Interviewer: An arginine stands out on a loop in the mostly helical binding site of this anti-sigma factor antagonist from Pseudomonas. The target sequence is: MSPMTYFLNDALVVNLDGELDAKSVHDLRPCFEELADAGKSVVLDMSEVSFIDSSGIGAIVFLYKRLVARQFSVSVIGLRPQPRELFMMLRINKTIACHDNLKAFLGRQAHKVAV

The starting minibinder is: MKKEKRKRFSKEELKALRKKLLEQAEFLVEEIKANSDKLTKEEKKIVEELEKFVERAKKHKDITPDELEDYIDEFIELLWRFLDVKFPPDEENQ

In silico complex, binder last:
């Protein structure tokens, strides 16, 4: 079904789960097309994603390319061991920001707390 | 100070990465060929390039870090070309 999404600051957080393979990517494509056009940066929460293959990586990279072309970003949080290993092998973590969790992501958005 | 961010691979990392790269490439080739009767010309060309890539990488046993990075770059390019054909981008942005 459609993944749960919610706003946090100026970004959409998208909760993914299960396995990101060719079948699930096909089902997610309408959602990713909407995200690409939403005019907001996206955080992919992968903390409940147990497996990803080349199809899943391709979908994430495609979303990244569409959003960056419009000056928005994609970040990923909560990579579990198998997805993390594949991200590192394909150097996706050097292109797409990866954080351990939402708190770490928010820490990287350090505010200029007014002095 | 500047960020010196070229990650260096240890010998153990090189061996593991080469093995995983080959596994992903072979898996991709097998998945594509299972649907070979329905492949377009572009898809068939990408499969041929992937097959040649797999054969070259299998023969390259004493791979250096720079050579492995070149193989990874080549695989990533082939993967994205195939995925762009399989899941085309929005046809009407412009």
């Amino acid at each position: 079904m459609s993944p749960m999404t919610y706003f946090l600051n100026d970004a959409l957080v998208v909760n993914l789960d299960g396995e990101l393979d060719a079948k699930s990517v096909h089902d997610l494509r309408p959602c990713f097309e909407e995200l690409a056009d939403a005019g907001k940066s996206v955080v992919l929460d992968m903390s409940e994603v147990s497996f990803i293959d080349s199809s899943g990586i391709g979908a994430i990279v495609f979303l990244y390319k569409r959003l960056v072309a419009r000056q928005f970003s994609v970040s990923v949080i909560g990579l579990r061991p198998q997805p993390r290993e594949l991200f590192m092998m394909l150097r996706i973590n050097k292109t797409i920001a990866c954080h351990d969790n939402l708190k770490a992501f928010l820490g990287r958005q350090a505010h200029k707390v007014a002095v | 100070m500047k960020k010196e961010k070229r990650k260096r691979f240890s010998k153990e990392e090189l061996k593991a990465l080469r093995k995983k790269l080959l596994e992903q490439a072979e898996f991709l080739v097998e998945e594509i060929k299972a649907n070979s009767d329905k492949l377009t010309k572009e898809e068939k060309k990408i499969v041929e390039e992937l097959e040649k890539f797999v054969e070259r990488a299998k023969k390259h046993k004493d791979i250096t870090p720079d050579e492995l990075e070149d193989y990874i770059d080549e695989f990533i390019e082939l993967l994205w070309r195939f995925l762009d054909v399989k899941f085309p981008p929005d046809e009407e942005n412009q």

How much weight can your answers bear?

Designer: All structures and effects on binding here are computed estimates, not measurements. Each candidate is compared with its parent, the best design so far.

Interviewer: Does W80V enhance binding?

Designer: No, it is predicted to reduce it. Trp80, on the binder's fourth helix, rests against target Val61, and with valine the complex cannot be modelled reliably. The large ring probably covers surface that valine cannot reach.

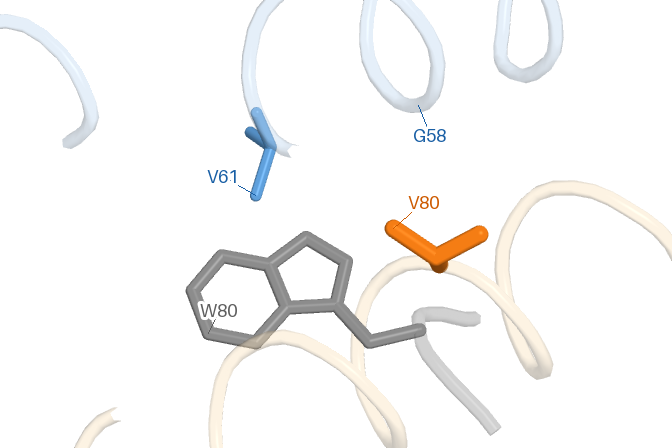
W80V near target Gly58 and Val61, with the old side chain gray, the new one orange and target residues blue. Here and below, any dashes link polar atoms that lie close in one sampled model; a bond that most other predictions lack is treated as absent in the text.

Interviewer: What is expected of F87W?

Designer: Nothing. Binder Phe87, in a loop, only grazes target Arg29. Tryptophan lies against target Arg29, Ala59 and Phe62, and binder Trp80 picks up target Lys65, yet the extra contact brings no predicted benefit. The parent stays.

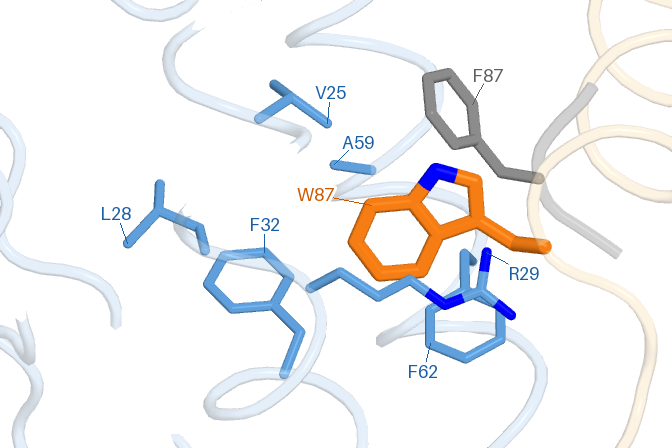
F87W among target Arg29, Ala59 and Phe62.

Interviewer: With D73S, is binding tightened or loosened?

Designer: Loosened, by the look of the prediction. Asp73, on the binder's fourth helix, forms a salt bridge with target Arg91, the loop arginine. Serine is uncharged, and the binder's placement becomes uncertain.

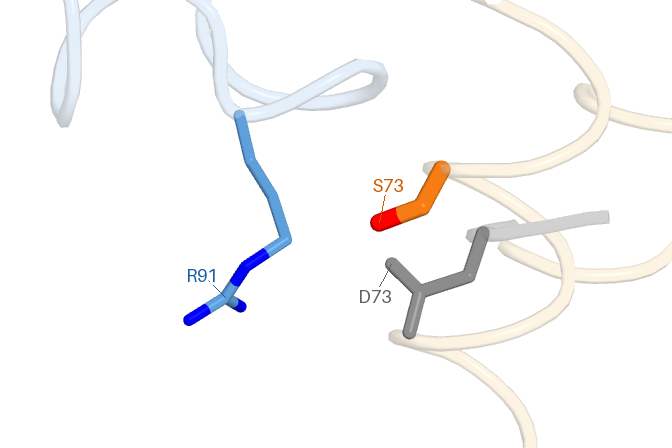
D73S beside target Arg91.

Interviewer: Before I order D73I, does it hurt?

Designer: Yes, predicted binding suffers, again without a dependable pose. Neither a small polar side chain nor a hydrophobic one replaces the aspartate, which suggests that its charge matters opposite target Arg91.

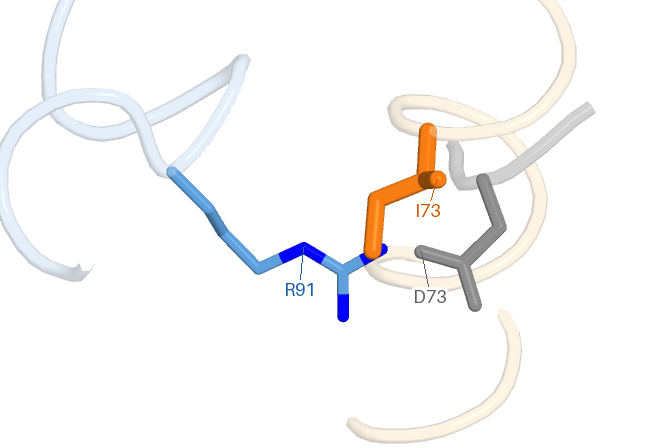
D73I, laid onto the parent's pose, beside target Arg91.

Interviewer: What is the net effect of F27V?

Designer: A predicted gain. Phe27, on the binder's second helix, only brushes target Asp53, whereas valine settles against it. Binder Gln24 also gains contact with that aspartate, and binder Trp80 with target Lys65. Removing the ring may let the helix sit closer. This becomes the parent.

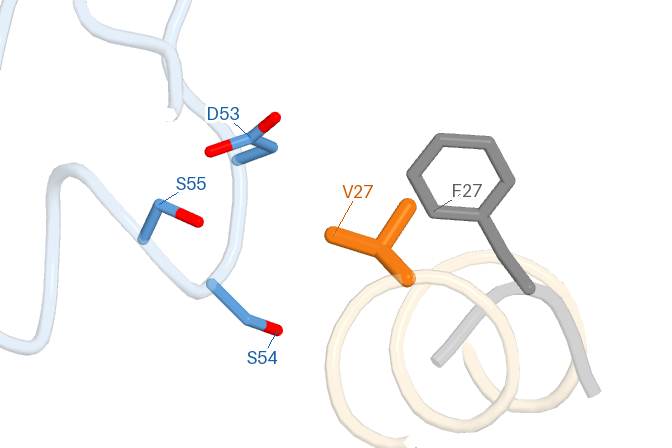
F27V near target Asp53, Ser54 and Ser55.

Interviewer: Characterise the outcome of D73E.

Designer: Essentially unchanged in the prediction, so the parent stays. The salt bridge to target Arg91 fades to a glancing contact, while binder Gln24 gains contact with target Ser54, and binder Trp80 with target Thr95. Keeping a negative charge nearby may be enough.

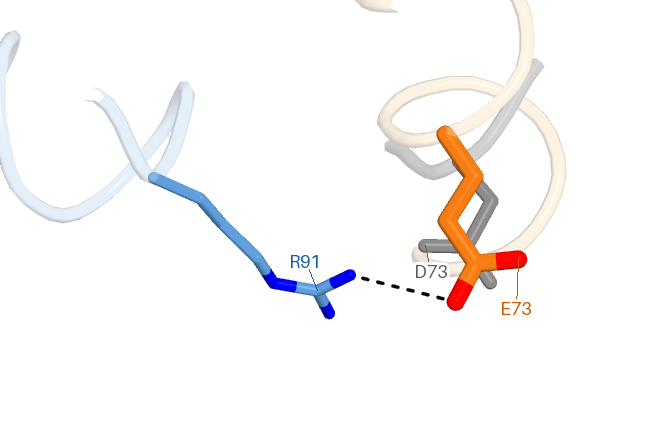
D73E beside target Arg91.

Interviewer: Do L17Q and E31V together enhance binding?

Designer: No, they sharply reduce predicted binding. In the parent, binder Leu17 leans on target Met89, while binder Glu31 meets target Ala22 and hydrogen-bonds to Ser55. The candidate has no reliable pose. It gives up both a hydrophobic side chain and a hydrogen-bonding one, so I cannot divide the blame.

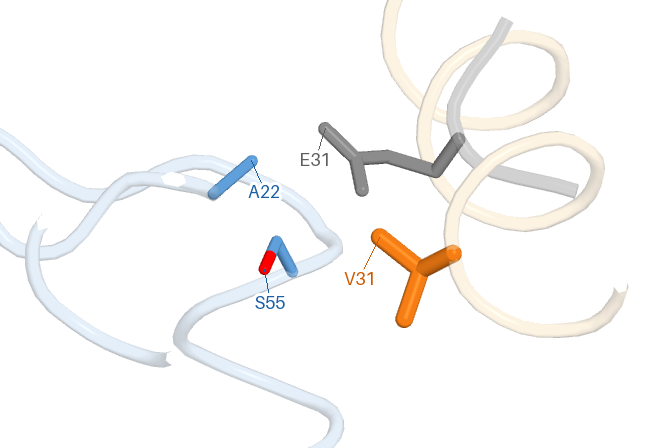
E31V near target Ala22 and Ser55.

Interviewer: A verdict on the prediction on R6F with F87W?

Designer: Improvement. Binder Phe87 already meets target Arg29 and Phe62 in this parent, and tryptophan extends to Val25 and Ala59. Binder Leu28 also reaches target Ser54. Position 6, on the binder's first helix, makes no lasting target contact either way. The broader ring is a tempting explanation, but F87W alone was neutral in the earlier parent, so neither mutation takes sole credit. Both are carried forward.

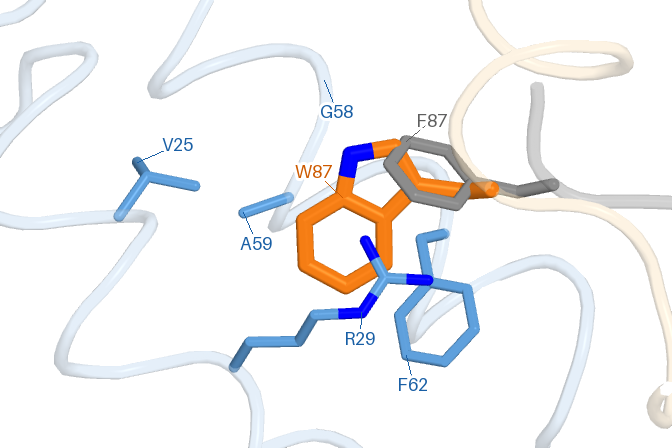
F87W among target Val25, Arg29, Ala59 and Phe62.

Interviewer: Does Q24K tighten or loosen binding?

Designer: It loosens it greatly, as modelled. Gln24, on the binder's second helix, fits against target Asp53 and Leu86 and hydrogen-bonds to both the side chain and backbone of Ser54. With lysine, no convincing arrangement emerges. It might seem to suit the aspartate, but it cannot both donate and accept hydrogen bonds as an amide does.

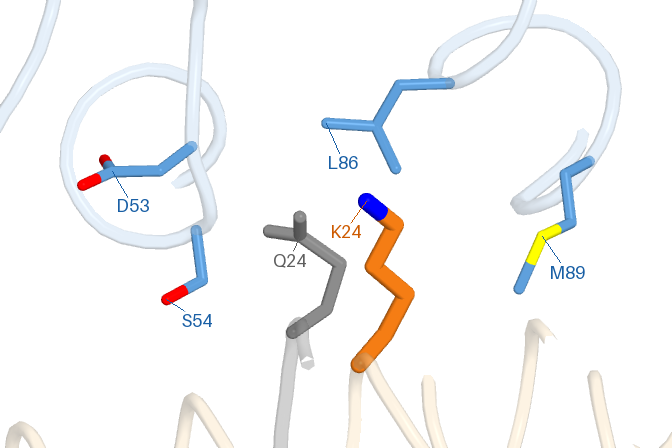
Q24K near target Asp53, Ser54 and Leu86.

Interviewer: Would I76A hurt if I ordered it?

Designer: Yes, predicted binding suffers badly. Ile76, on the binder's fourth helix, nestles against target Leu90 and Arg91, while alanine scarcely reaches Leu90. The binder shifts, and its Leu28 leaves target Ser54. Isoleucine's bulk seems to help seat the whole interface.

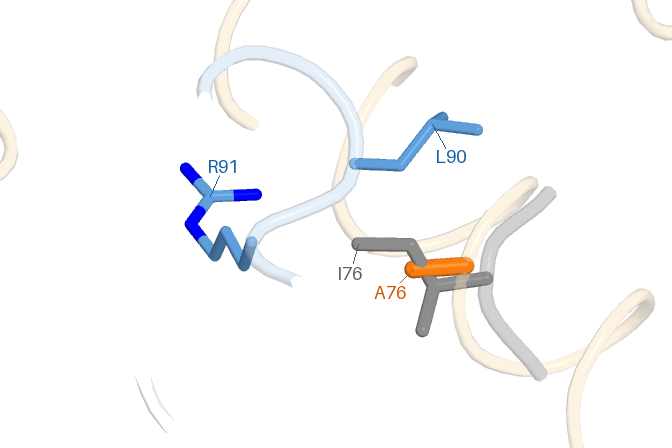
I76A beside target Leu90 and Arg91.

Interviewer: What is the net effect of L79Q with D90R?

Designer: A large predicted loss, with no trustworthy pose. Binder Leu79 lightly contacts target Ser54, Ile57 and Leu90. Binder Asp90, in a loop, pairs with target Arg66, though it also lies near the like-charged Asp37. Glutamine adds polarity beside hydrophobic residues, and arginine could repel Arg66. Either might be responsible.

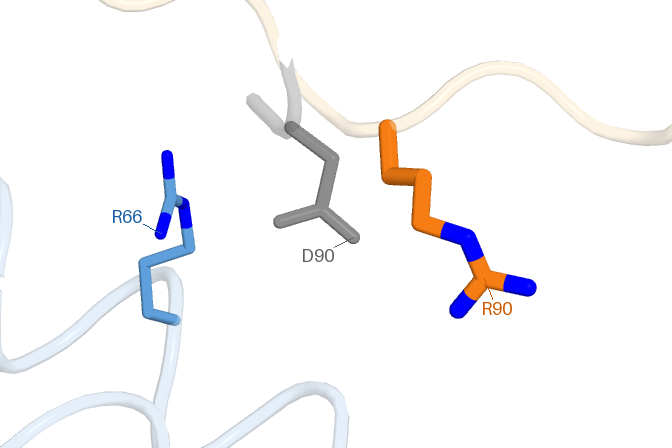
D90R, laid onto the parent's pose, beside target Arg66.

Interviewer: How would you characterise E69W?

Designer: Impaired binding is the prediction. Glu69, on the binder's fourth helix, also forms a salt bridge with target Arg91. Tryptophan lies against the arginine instead, while binder Leu28 loses target Ser54 and binder Trp87 loses target Ala59. A ring apparently does not replace the charge pairing.

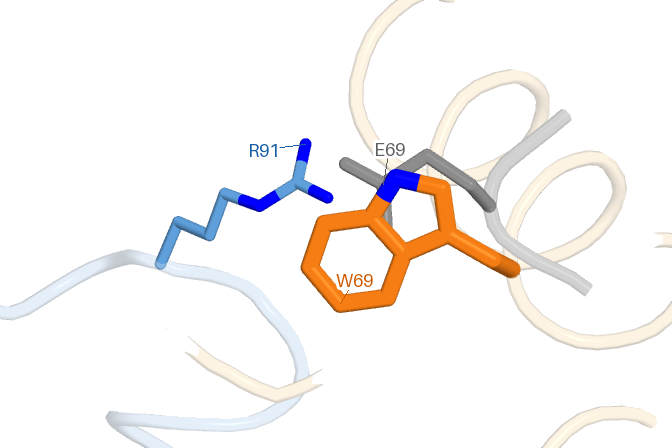
E69W beside target Arg91.

Interviewer: Does E31V enhance binding on its own?

Designer: No, it reduces predicted binding. Glu31, on the binder's second helix, hydrogen-bonds to target Ser55. Valine cannot, and only skims that serine and Ala22. Binder Leu28 also loses target Ser54, and binder Trp87 loses target Val25. The hydrogen bond probably helps hold this side in place.

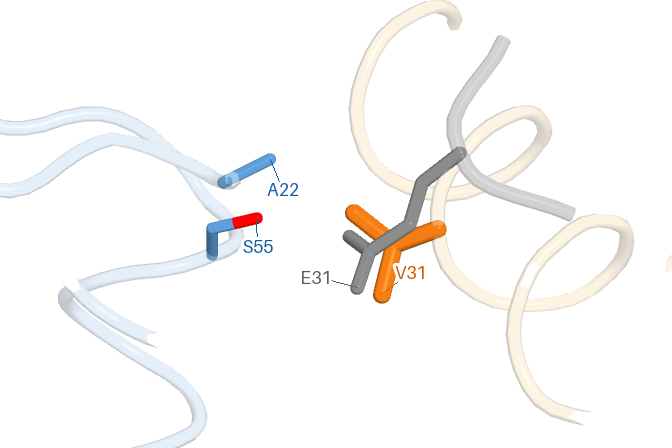
E31V alone, near target Ala22 and Ser55.

Interviewer: Sum up the prediction for K20D.

Designer: Decline, and a steep one. Lys20, on the binder's second helix, forms a salt bridge with target Glu85. Aspartate leaves the binding mode unresolved, plausibly because it turns attraction into repulsion.

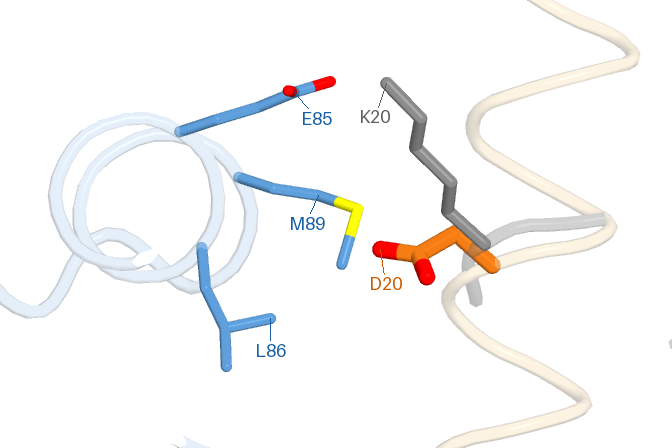
K20D near target Glu85, Leu86 and Met89.

Interviewer: With E31I and L83F, is binding tighter or looser?

Designer: Looser, according to the model. Binder Ile31 contacts target Ala22 but lacks the hydrogen bond to Ser55. On the binder's fourth helix, Leu83 covers target Gly58 and Val61, whereas phenylalanine covers Gly58 and Ile57. Losing the hydrogen bond could explain the result, as with E31V, so the ring's own effect is unclear.

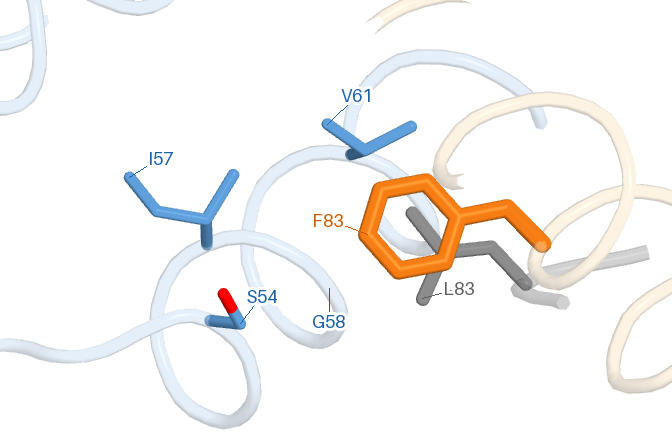
L83F near target Ile57, Gly58 and Val61.

Interviewer: Before Q24S goes on the order sheet, does it hurt?

Designer: Yes, severely in the prediction, and the binder has no well-defined position. Serine can form hydrogen bonds, but it is probably too short to reproduce glutamine's hold on target Ser54 and its contact with Asp53 and Leu86.

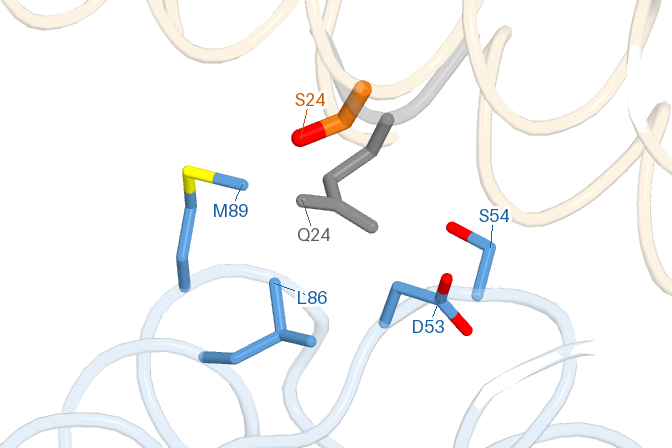
Q24S, laid onto the parent's pose, near target Asp53, Ser54 and Leu86.

Interviewer: And the net effect of Q24Y?

Designer: A heavy predicted loss, again with an uncertain pose. Tyrosine has length and a hydroxyl, but its rigid ring is unlikely to present that group to target Ser54 as glutamine presents its amide.

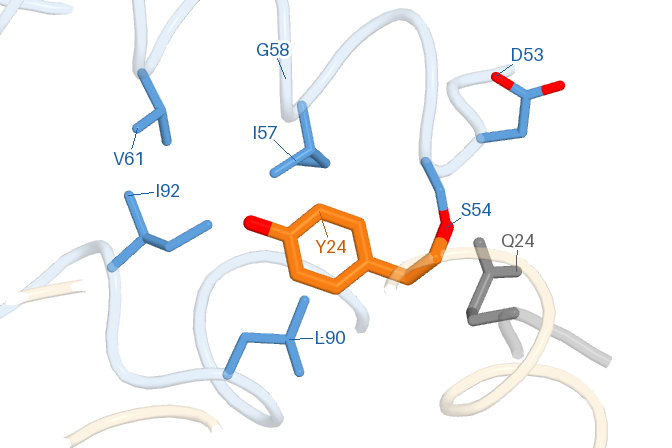
Q24Y near target Asp53, Ser54 and Ile57.

Interviewer: Characterise Q24A together with F75L.

Designer: Strongly impaired predicted binding, without a credible complex. Alanine removes the binder's amide beside target Ser54, and leucine replaces the binder ring that rests on target Leu90. The other changes at position 24 suggest that losing glutamine could suffice, so this says little about F75L.

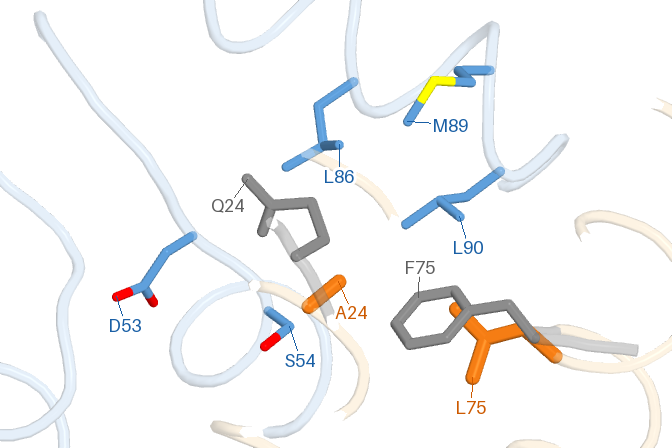
Q24A and F75L near target Asp53, Ser54, Leu86 and Leu90.

Interviewer: Does L83V enhance binding?

Designer: Yes, the predicted enhancement is large. Valine keeps binder Leu83's contacts with target Gly58 and Val61 and adds Phe62. Glycine has no side chain, so a shorter, branched residue opposite it may let the helices approach more closely. The mutation is kept.

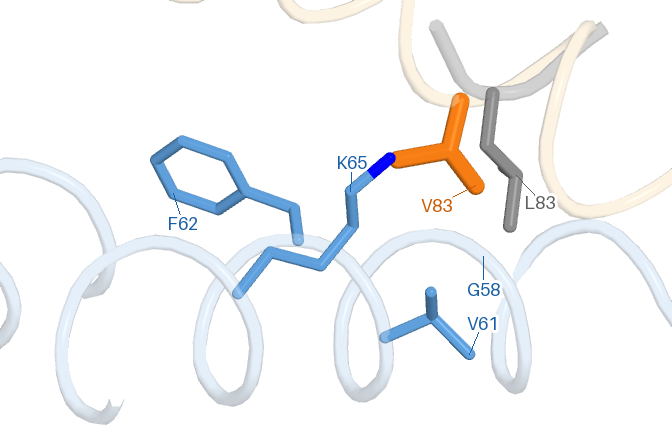
L83V against target Gly58, Val61 and Phe62.

Interviewer: Which design comes out best overall?

Designer: That candidate, carrying R6F, F27V, L83V and F87W. Its modelled interface is confident, and it is predicted to bind far better than the start. Its sequence is: MKKEKFKRFSKEELKALRKKLLEQAEVLVEEIKANSDKLTKEEKKIVEELEKFVERAKKHKDITPDELEDYIDEFIELLWRFVDVKWPPDEENQ

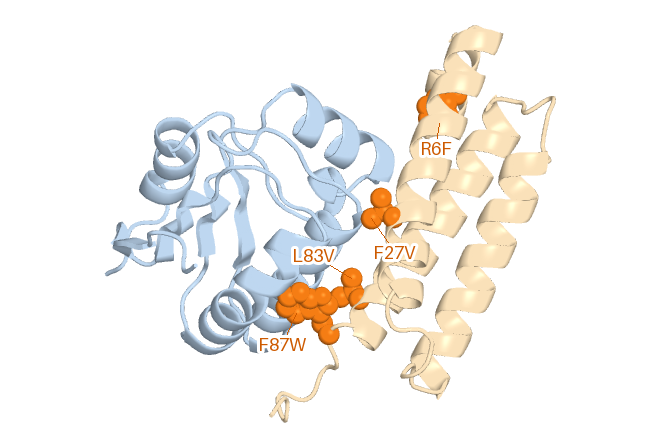
The final complex, with the target pale blue, the binder pale orange and side chains that differ from the start as orange spheres.

Interviewer: So what does this target want from a binder?

Designer: The predictions favor precise polar contacts from the binder's second helix: Gln24 at target Ser54, Glu31 at target Ser55, and Lys20 opposite target Glu85. They also favor valine over phenylalanine at binder position 27, beside target Asp53.

On the fourth helix, they favor bulky hydrophobic residues where there is surface to cover, with Ile76 at target Leu90 and Trp80 across target Val61, Tyr64 and Lys65, but compact Val83 over target Gly58. Target Arg91 is best served by acidic residues at binder positions 69 and 73. Binder Phe75 at target Leu90, Asp84 paired with target Lys65, and Trp87 against target Arg29 and Phe62 add to the modelled interface, though their individual benefit is unproven.

The changes they disfavor are replacing the binder's Gln24, shrinking Ile76 or Trp80, reversing the charge of Lys20, and trading the acids at 31, 69 or 73 for uncharged side chains.